The target is dihydrofolate reductase.

Target sequence: MITLIACVEMNDGIGDAEGNLLFNYPKDMQHFKSITTGKVVVMGRKTWESLPKKPLPKRKNYVLTTDTSYDAIGAKVVHDIDEILELAKSHDVYIIGGGEVYYQFMEHADKLILTHVHHIDFNARVFFPKVEVREWKLVKATKHEADDKHEHPFTFAFYERKKD

Starting minibinder sequence: MILSEKEIDDFLSKVFKGPLAKKHKKAVKKYLTKEEISILGNAAEDKEMVNDGLDVLYKFRDLAGPGNADAVANIQIALYDIAQ

Modelled complex:
Amino acid sequence: MITLIACVEMNDGIGDAEGNLLFNYPKDMQHFKSITTGKVVVMGRKTWESLPKKPLPKRKNYVLTTDTSYDAIGAKVVHDIDEILELAKSHDVYIIGGGEVYYQFMEHADKLILTHVHHIDFNARVFFPKVEVREWKLVKATKHEADDKHEHPFTFAFYERKKD
Amino acid sequence: MILSEKEIDDFLSKVFKGPLAKKHKKAVKKYLTKEEISILGNAAEDKEMVNDGLDVLYKFRDLAGPGNADAVANIQIALYDIAQ
Repeated sequence: MITLIACVEMNDGIGDAEGNLLFNYPKDMQHFKSITTGKVVVMGRKTWESLPKKPLPKRKNYVLTTDTSYDAIGAKVVHDIDEILELAKSHDVYIIGGGEVYYQFMEHADKLILTHVHHIDFNARVFFPKVEVREWKLVKATKHEADDKHEHPFTFAFYERKKD
Repeated sequence: MILSEKEIDDFLSKVFKGPLAKKHKKAVKKYLTKEEISILGNAAEDKEMVNDGLDVLYKFRDLAGPGNADAVANIQIALYDIAQ
């Protein structure tokens, strides 16, 4: 099973010009951790390099890159999306970014888990792929109000691919 | 259900406030039919219609372009408030 998990602002931005995350929200980090712990996580090289602690603990870390000489200590480096598609036949696989990796896996995804931050961030330069609304159904949403650690309200939204 | 003109105006006034409200209401009426605005209005009051509302919202977003991102965001927030 393939799930894309991301934090997006209201115009689907996920990162700034440097590729940094737009928001540092402790409840979103908790949400991400609780969902992905004990699972497989797949990311691009830039996302791997941005992690403050590598590998992400208690998860099987995969780095997808075209660089055949790339070494990611603590992760398995893969060069072809098909290796991940094969793994997903028997494992719960979470795609955790960045933008190009989300784009590559969108067509293969069974689920989306999106944190929608209730703010338009004009510093956004990296975006989550277009969600084809005819293909996806919102199945659960949980709203959280702003507080002293979370500048804007946000919603944890769970989507499943529609079956026809 | 198709909303009356008053019900549509009440919905749009609930979602759009402040100095840009007239611009946003005009944009919604420009790009969506009465039937589509009714779907948004009903979805903002009925959790079971939220996915129908999101389908219409994304159509509006595609037609209205980036200059109307604030209008899109306000409607989307209203739908998520009901969906929880």

Every structure and every effect on binding described here is a computer prediction, not a measurement.

Q: Round 1 makes the swaps Asp55Glu/Tyr80Leu. In the binder's fourth helix, Asp55 forms a salt bridge with target Lys162. In its fifth, Tyr80 hydrogen-bonds to target His116 and Tyr159 and rests against His116, Leu138 and Thr155. How does the pair compare with the start?

A: It ranks far higher and becomes the reference, the design on which further swaps are made and judged. Glu55 lies against target Val133 and Arg134, Leu80 keeps the contacts with His116 and Thr155, and binder Ile77 now reaches target Met10. A compact nonpolar side chain may fit position 80 better than a ring, or the longer acid may help at 55, but neither swap can be credited alone.

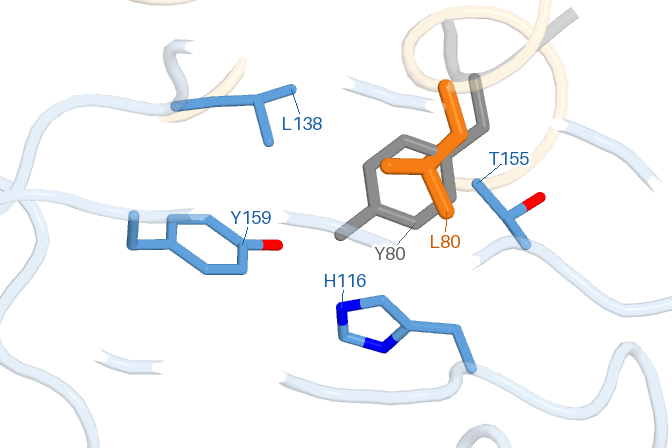
Tyr80Leu, with the old side chain in gray, the new one in orange, and target His116, Leu138, Thr155 and Tyr159 in blue. Here and below, any dashes link polar atoms that lie close in one sampled model; the discussion ignores those that don't recur across predictions.

Q: Round 2 tries Leu80Ser, where the leucine touches target His116 and Thr155. What does a small polar residue do here?

A: It brings a large predicted loss, and the binder can no longer be placed reliably on the target. Serine is probably too short and polar to cover the strand surface under the leucine.

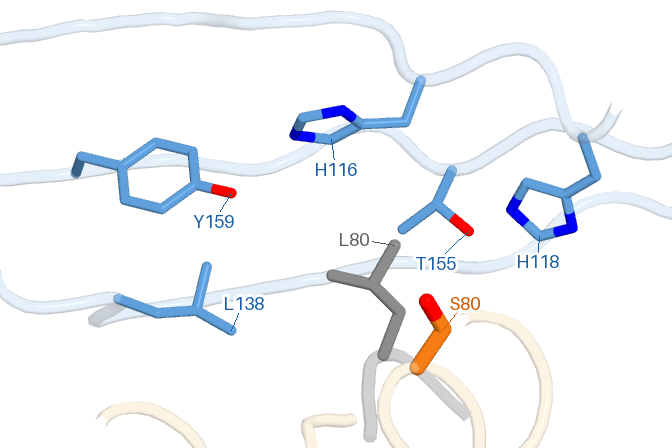
Leu80Ser beside target His116, His118, Leu138, Thr155 and Tyr159.

Q: Ala73, in the binder's fifth helix, sits against the target loop residues Met10 and Ile120. How does Ala73Leu fare in round 3?

A: It ranks far lower, with no dependable bound arrangement. Both neighbours are hydrophobic, so size is a likelier problem than chemistry: a methyl group may let the helix approach more closely than leucine allows.

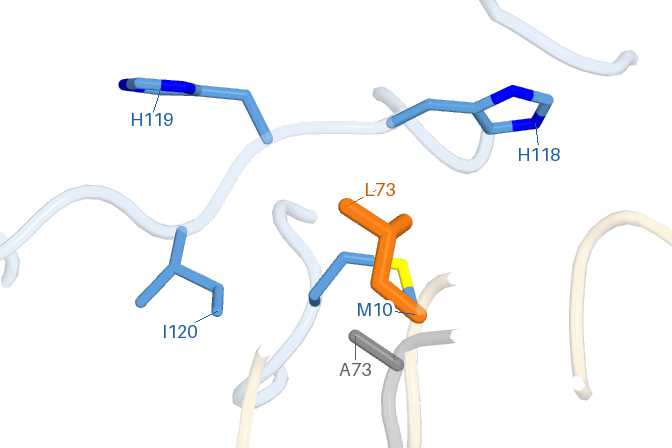
Ala73Leu with target Met10, His118, His119 and Ile120.

Q: Round 4 brings Asn51Tyr to the binder's fourth helix. The asparagine contacts target Lys137 and Leu138 and hydrogen-bonds to the Leu138 backbone. What follows from putting a ring there?

A: The modelled interface deteriorates sharply, leaving the binder's position uncertain. A short amide is well suited to pairing with the backbone of a strand, and the bulkier tyrosine probably cannot reproduce that geometry.

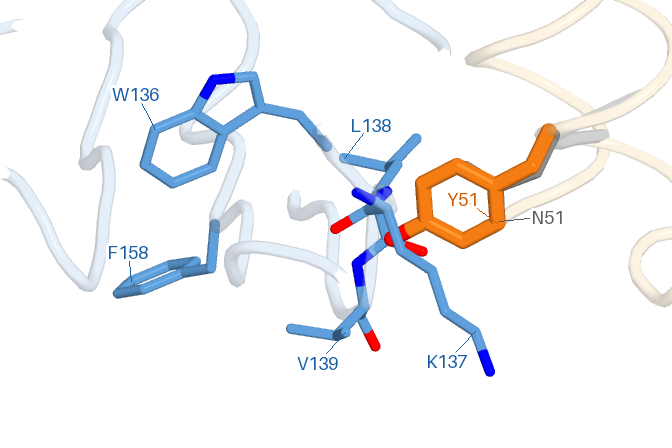
Asn51Tyr, overlaid on the reference pose, with target Trp136, Lys137, Leu138, Val139 and Phe158.

Q: Further along the same helix, Tyr58 leans on target Val133. Where does Tyr58Gln rank in round 5?

A: Higher, and the swap joins the reference. Gln58 still touches Val133, while Gln84 at the binder's end gains a contact with target Ala141. A slimmer, flexible side chain may let the binder settle a little differently, and its polar tip should tolerate water well.

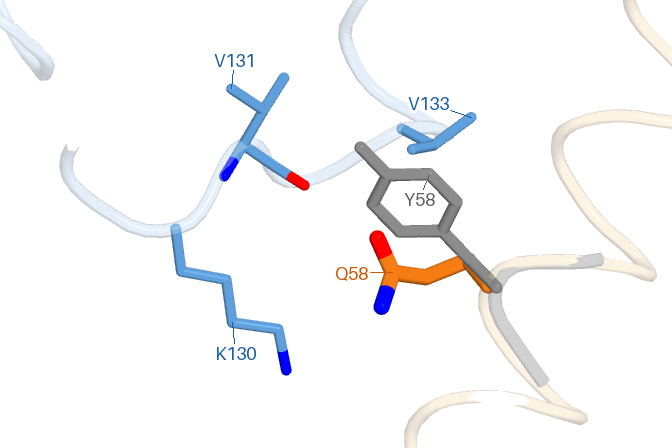
Tyr58Gln near target Lys130, Val131 and Val133.

Q: Round 6 combines Glu55Tyr/Ala73Leu. In the current reference, Glu55 touches target Arg134 and forms a salt bridge with Lys162, while Ala73 meets target Met10 and Ile120. What is their joint effect?

A: A large predicted loss, with no trustworthy model of the complex. Tyrosine gives up the charge that paired with Lys162, but Ala73Leu was already very costly alone, so this round says little about position 55.

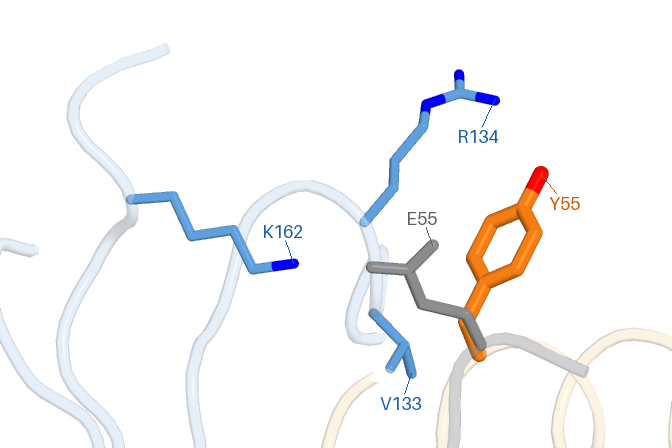
Glu55Tyr with target Val133, Arg134 and Lys162.

Q: Round 7 tests Leu54Ser/Asp81Leu. Leu54, in the binder's fourth helix, rests on target Leu138, and Asp81, in the fifth, lies against target Lys143 and pairs with its charge. How does the design respond?

A: It ranks far below the reference, and its placement is unresolved. One swap shrinks a hydrophobic side chain and the other removes the acid of a salt bridge, so either or both could be responsible.

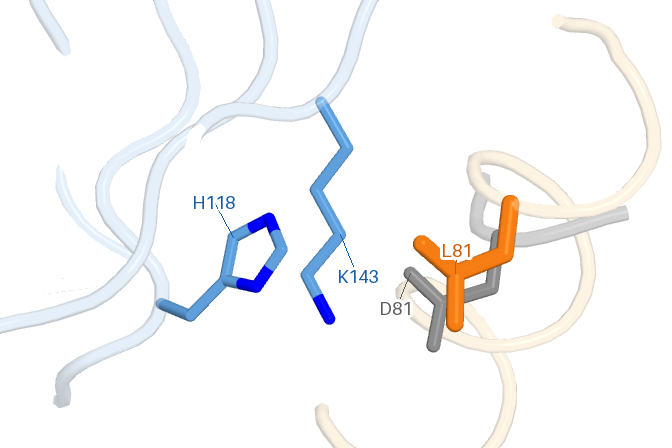
Asp81Leu beside target His118 and Lys143.

Q: Ile77, in the binder's fifth helix, contacts the target loop residues Met10 and His118. What comes of Ile77Trp in round 8?

A: The modelled interface deteriorates badly, and no reliable contacts can be read from it. Tryptophan's double ring is probably too large for this spot, which lies one helical turn from Ala73 on the same face.

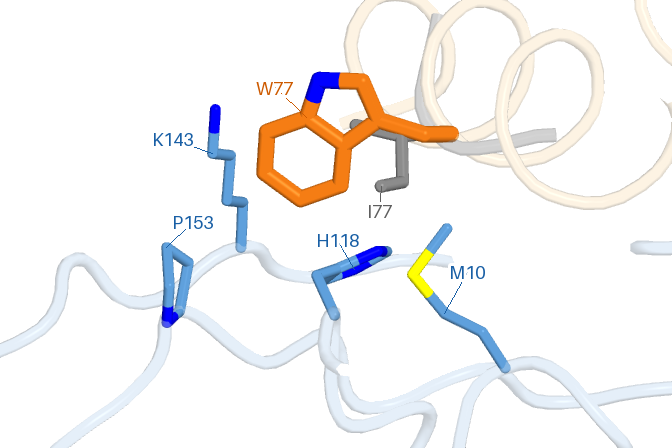
Ile77Trp among target Met10, His118, Lys143 and Pro153.

Q: Round 9 makes Gln58Lys/Ala83Gln. Gln58 touches target Val133, and Ala83, late in the binder's fifth helix, only grazes target Leu138 and Ala141. How do these swaps rank?

A: Far lower, with the binding arrangement left in doubt. Lysine might be repelled by the nearby target Lys130 and Arg134, or glutamine might crowd the strand opposite position 83. The two effects cannot be separated here.

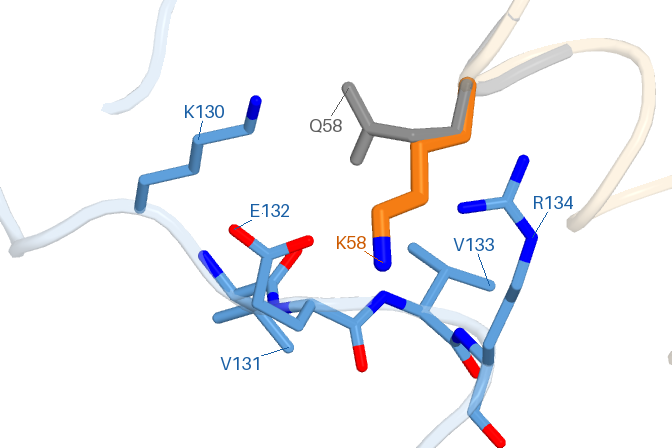
Gln58Lys, overlaid on the reference pose, with target Lys130, Val131, Glu132, Val133 and Arg134.

Q: Round 10 puts Asp70Gln/Gln76His into the binder's fifth helix. Asp70 just brushes target Ile120, and Gln76 lies against target Met10. What happens to the modelled interface?

A: It improves, and both swaps are carried forward. Gln70 now makes a fuller contact with Ile120, and His76 stays against Met10. A longer, uncharged side chain plausibly suits an isoleucine neighbour better than aspartate does, and a histidine ring offers methionine a flat surface. The predicted gain belongs to the pair, since neither is tested alone.

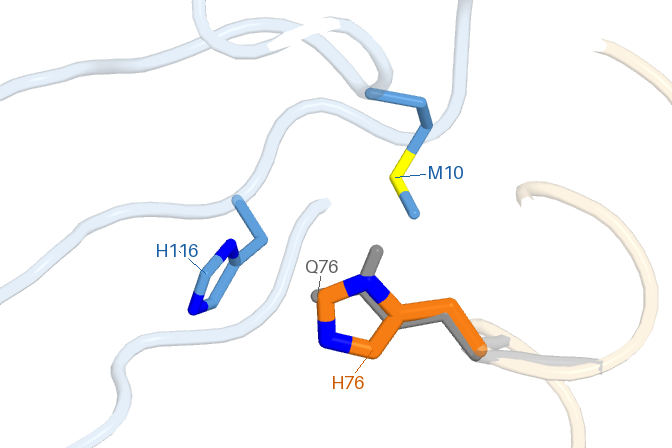
Gln76His next to target Met10 and His116.

Q: The binder's terminal residue, Gln84, touches target Ala141 and hydrogen-bonds to the backbone of Lys143. What does Gln84Tyr do in round 11?

A: The design ranks lower, so glutamine stays. Tyr84 lies along target Val139, Lys140 and Ala141, but the backbone hydrogen bond is gone. The new packing apparently does not make up for it.

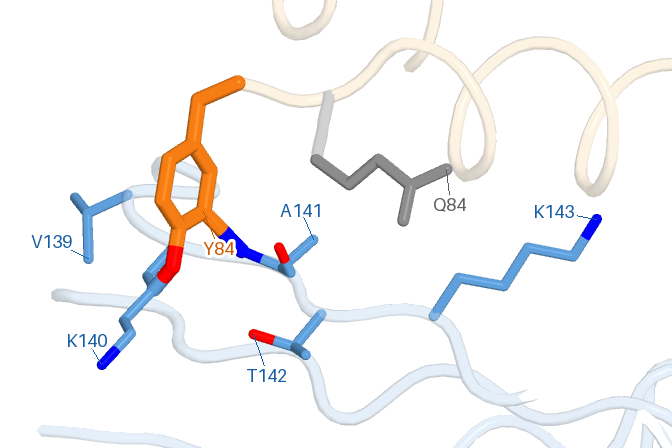
Gln84Tyr along target Val139, Lys140, Ala141, Thr142 and Lys143.

Q: Round 12 applies Leu80Ser to a reference that now includes Gln58, Gln70 and His76. Leu80 still rests on target His116 and Thr155. How does serine fare in this setting?

A: The predicted loss is again large, and the binder finds no convincing position. The same result in two backgrounds strengthens the inference that position 80 needs some nonpolar bulk.

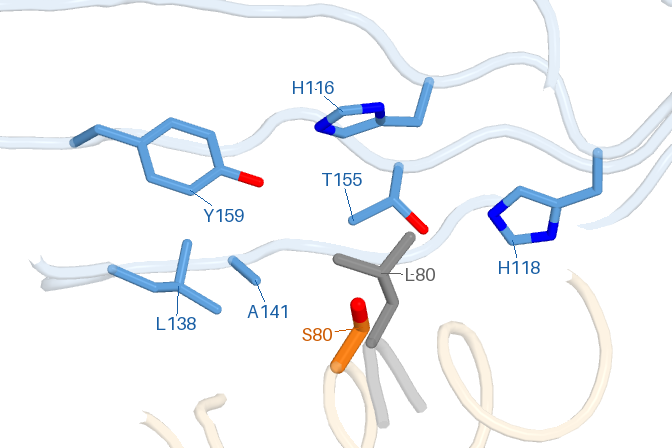
Leu80Ser with target His116, His118, Leu138, Ala141, Thr155 and Tyr159.

Q: Round 13 makes Glu5Asp in the binder's first helix, where the glutamate has no consistent contact with the target. Does the ranking move?

A: It is essentially unchanged, and the reference keeps Glu5. Asp5 has no regular partner on the target either, and shortening an acid away from the interface would be expected to matter little.

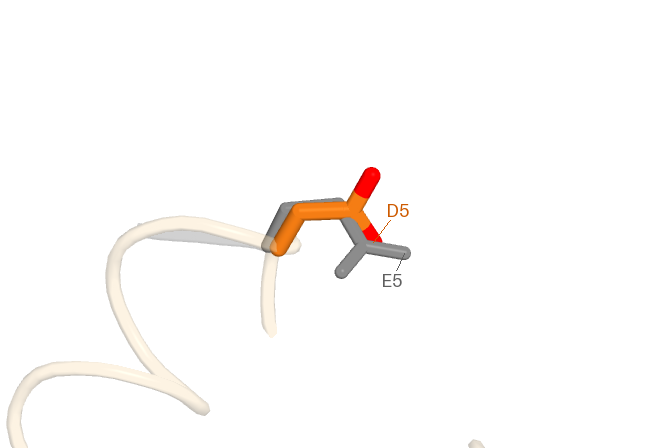
Glu5Asp, with no target residue near enough to be drawn.

Q: Round 14 tries Ile77Val, taking one carbon from the side chain that meets target Met10 and His118. What is the effect?

A: The variant ranks about level with the reference, which retains Ile77. Valine reaches the same two target residues. Taken with the tryptophan result, this suggests that the site accepts a modest branched side chain but has little room for a much larger one.

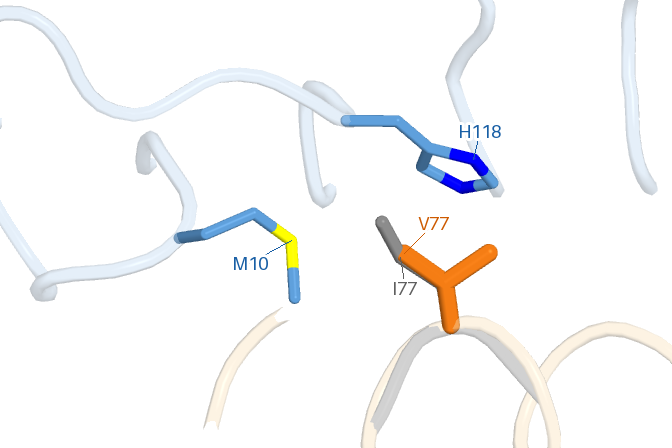
Ile77Val against target Met10 and His118.

Q: Round 15 places Ala73Leu between the binder's Gln70 and His76. The alanine still contacts target Met10 and Ile120. How does leucine do with these neighbours?

A: It ranks far lower. This time the contacts can be read: Leu73 touches Met10 and Ile120, but binder Gln70 loses Ile120 and binder Ile77 loses Met10. The leucine seems to keep its own contacts at its neighbours' expense, which fits the idea that the helix needs a small residue here.

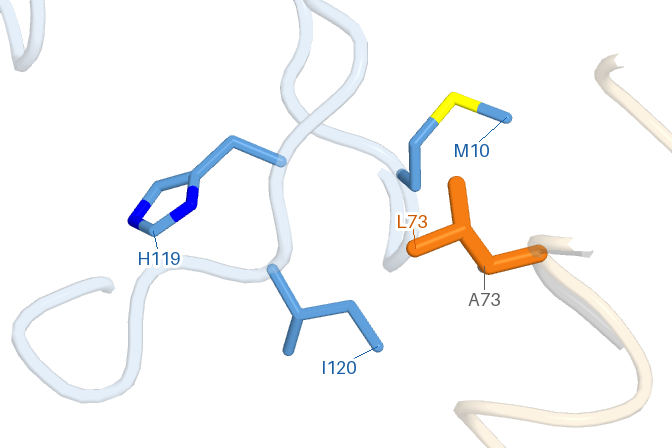
Ala73Leu beside target Met10, His119 and Ile120.

The best design overall is the reference from round 10. It carries Asp55Glu/Tyr58Gln/Asp70Gln/Gln76His/Tyr80Leu, ranks far higher than the start, and has a confidently predicted interface.

Final sequence: MILSEKEIDDFLSKVFKGPLAKKHKKAVKKYLTKEEISILGNAAEDKEMVNDGLEVLQKFRDLAGPGNAQAVANIHIALLDIAQ

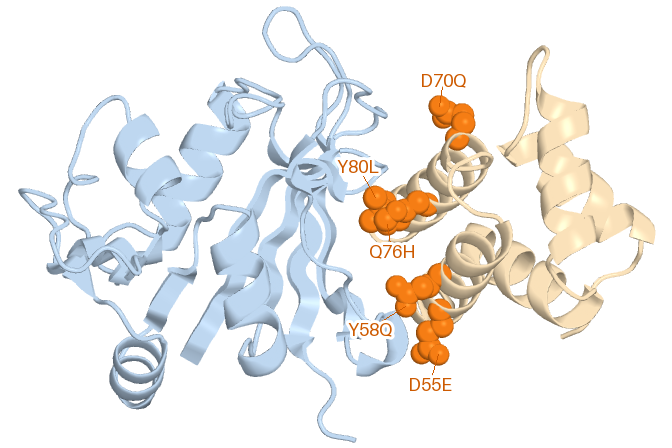
The whole final complex, with the target in pale blue, the binder in pale orange, and the side chains that differ from the start as orange spheres.

The predictions favor a binder that meets this target with its fourth and fifth helices, using side chains of closely matched size. On the fifth, they favor a small alanine at 73 against target Met10 and Ile120, isoleucine or valine at 77 against Met10 and His118, and a nonpolar leucine at 80 against His116 and Thr155. Binder Gln70 and His76, favored as a pair, border this patch. On the fourth helix, Leu54 covers target Leu138.

Around that core, the models favor amides that reach the target's backbone. In the final complex, binder Asn51 hydrogen-bonds to target Leu138, Gln58 to Val131 and Val133, and Gln84 to Lys143. Salt bridges join binder Glu55, Arg61, Asp62 and Asp81 to target Lys162, Asp12, Lys130 and Lys143 respectively, though no round isolates the worth of any one of them.

The predictions argue against bulk such as leucine at 73 or tryptophan at 77, a small polar residue at 80, and tyrosine in place of the amides at 51 and 84. Leu54Ser/Asp81Leu and Gln58Lys/Ala83Gln are disfavored as pairs, with the share of each swap unknown.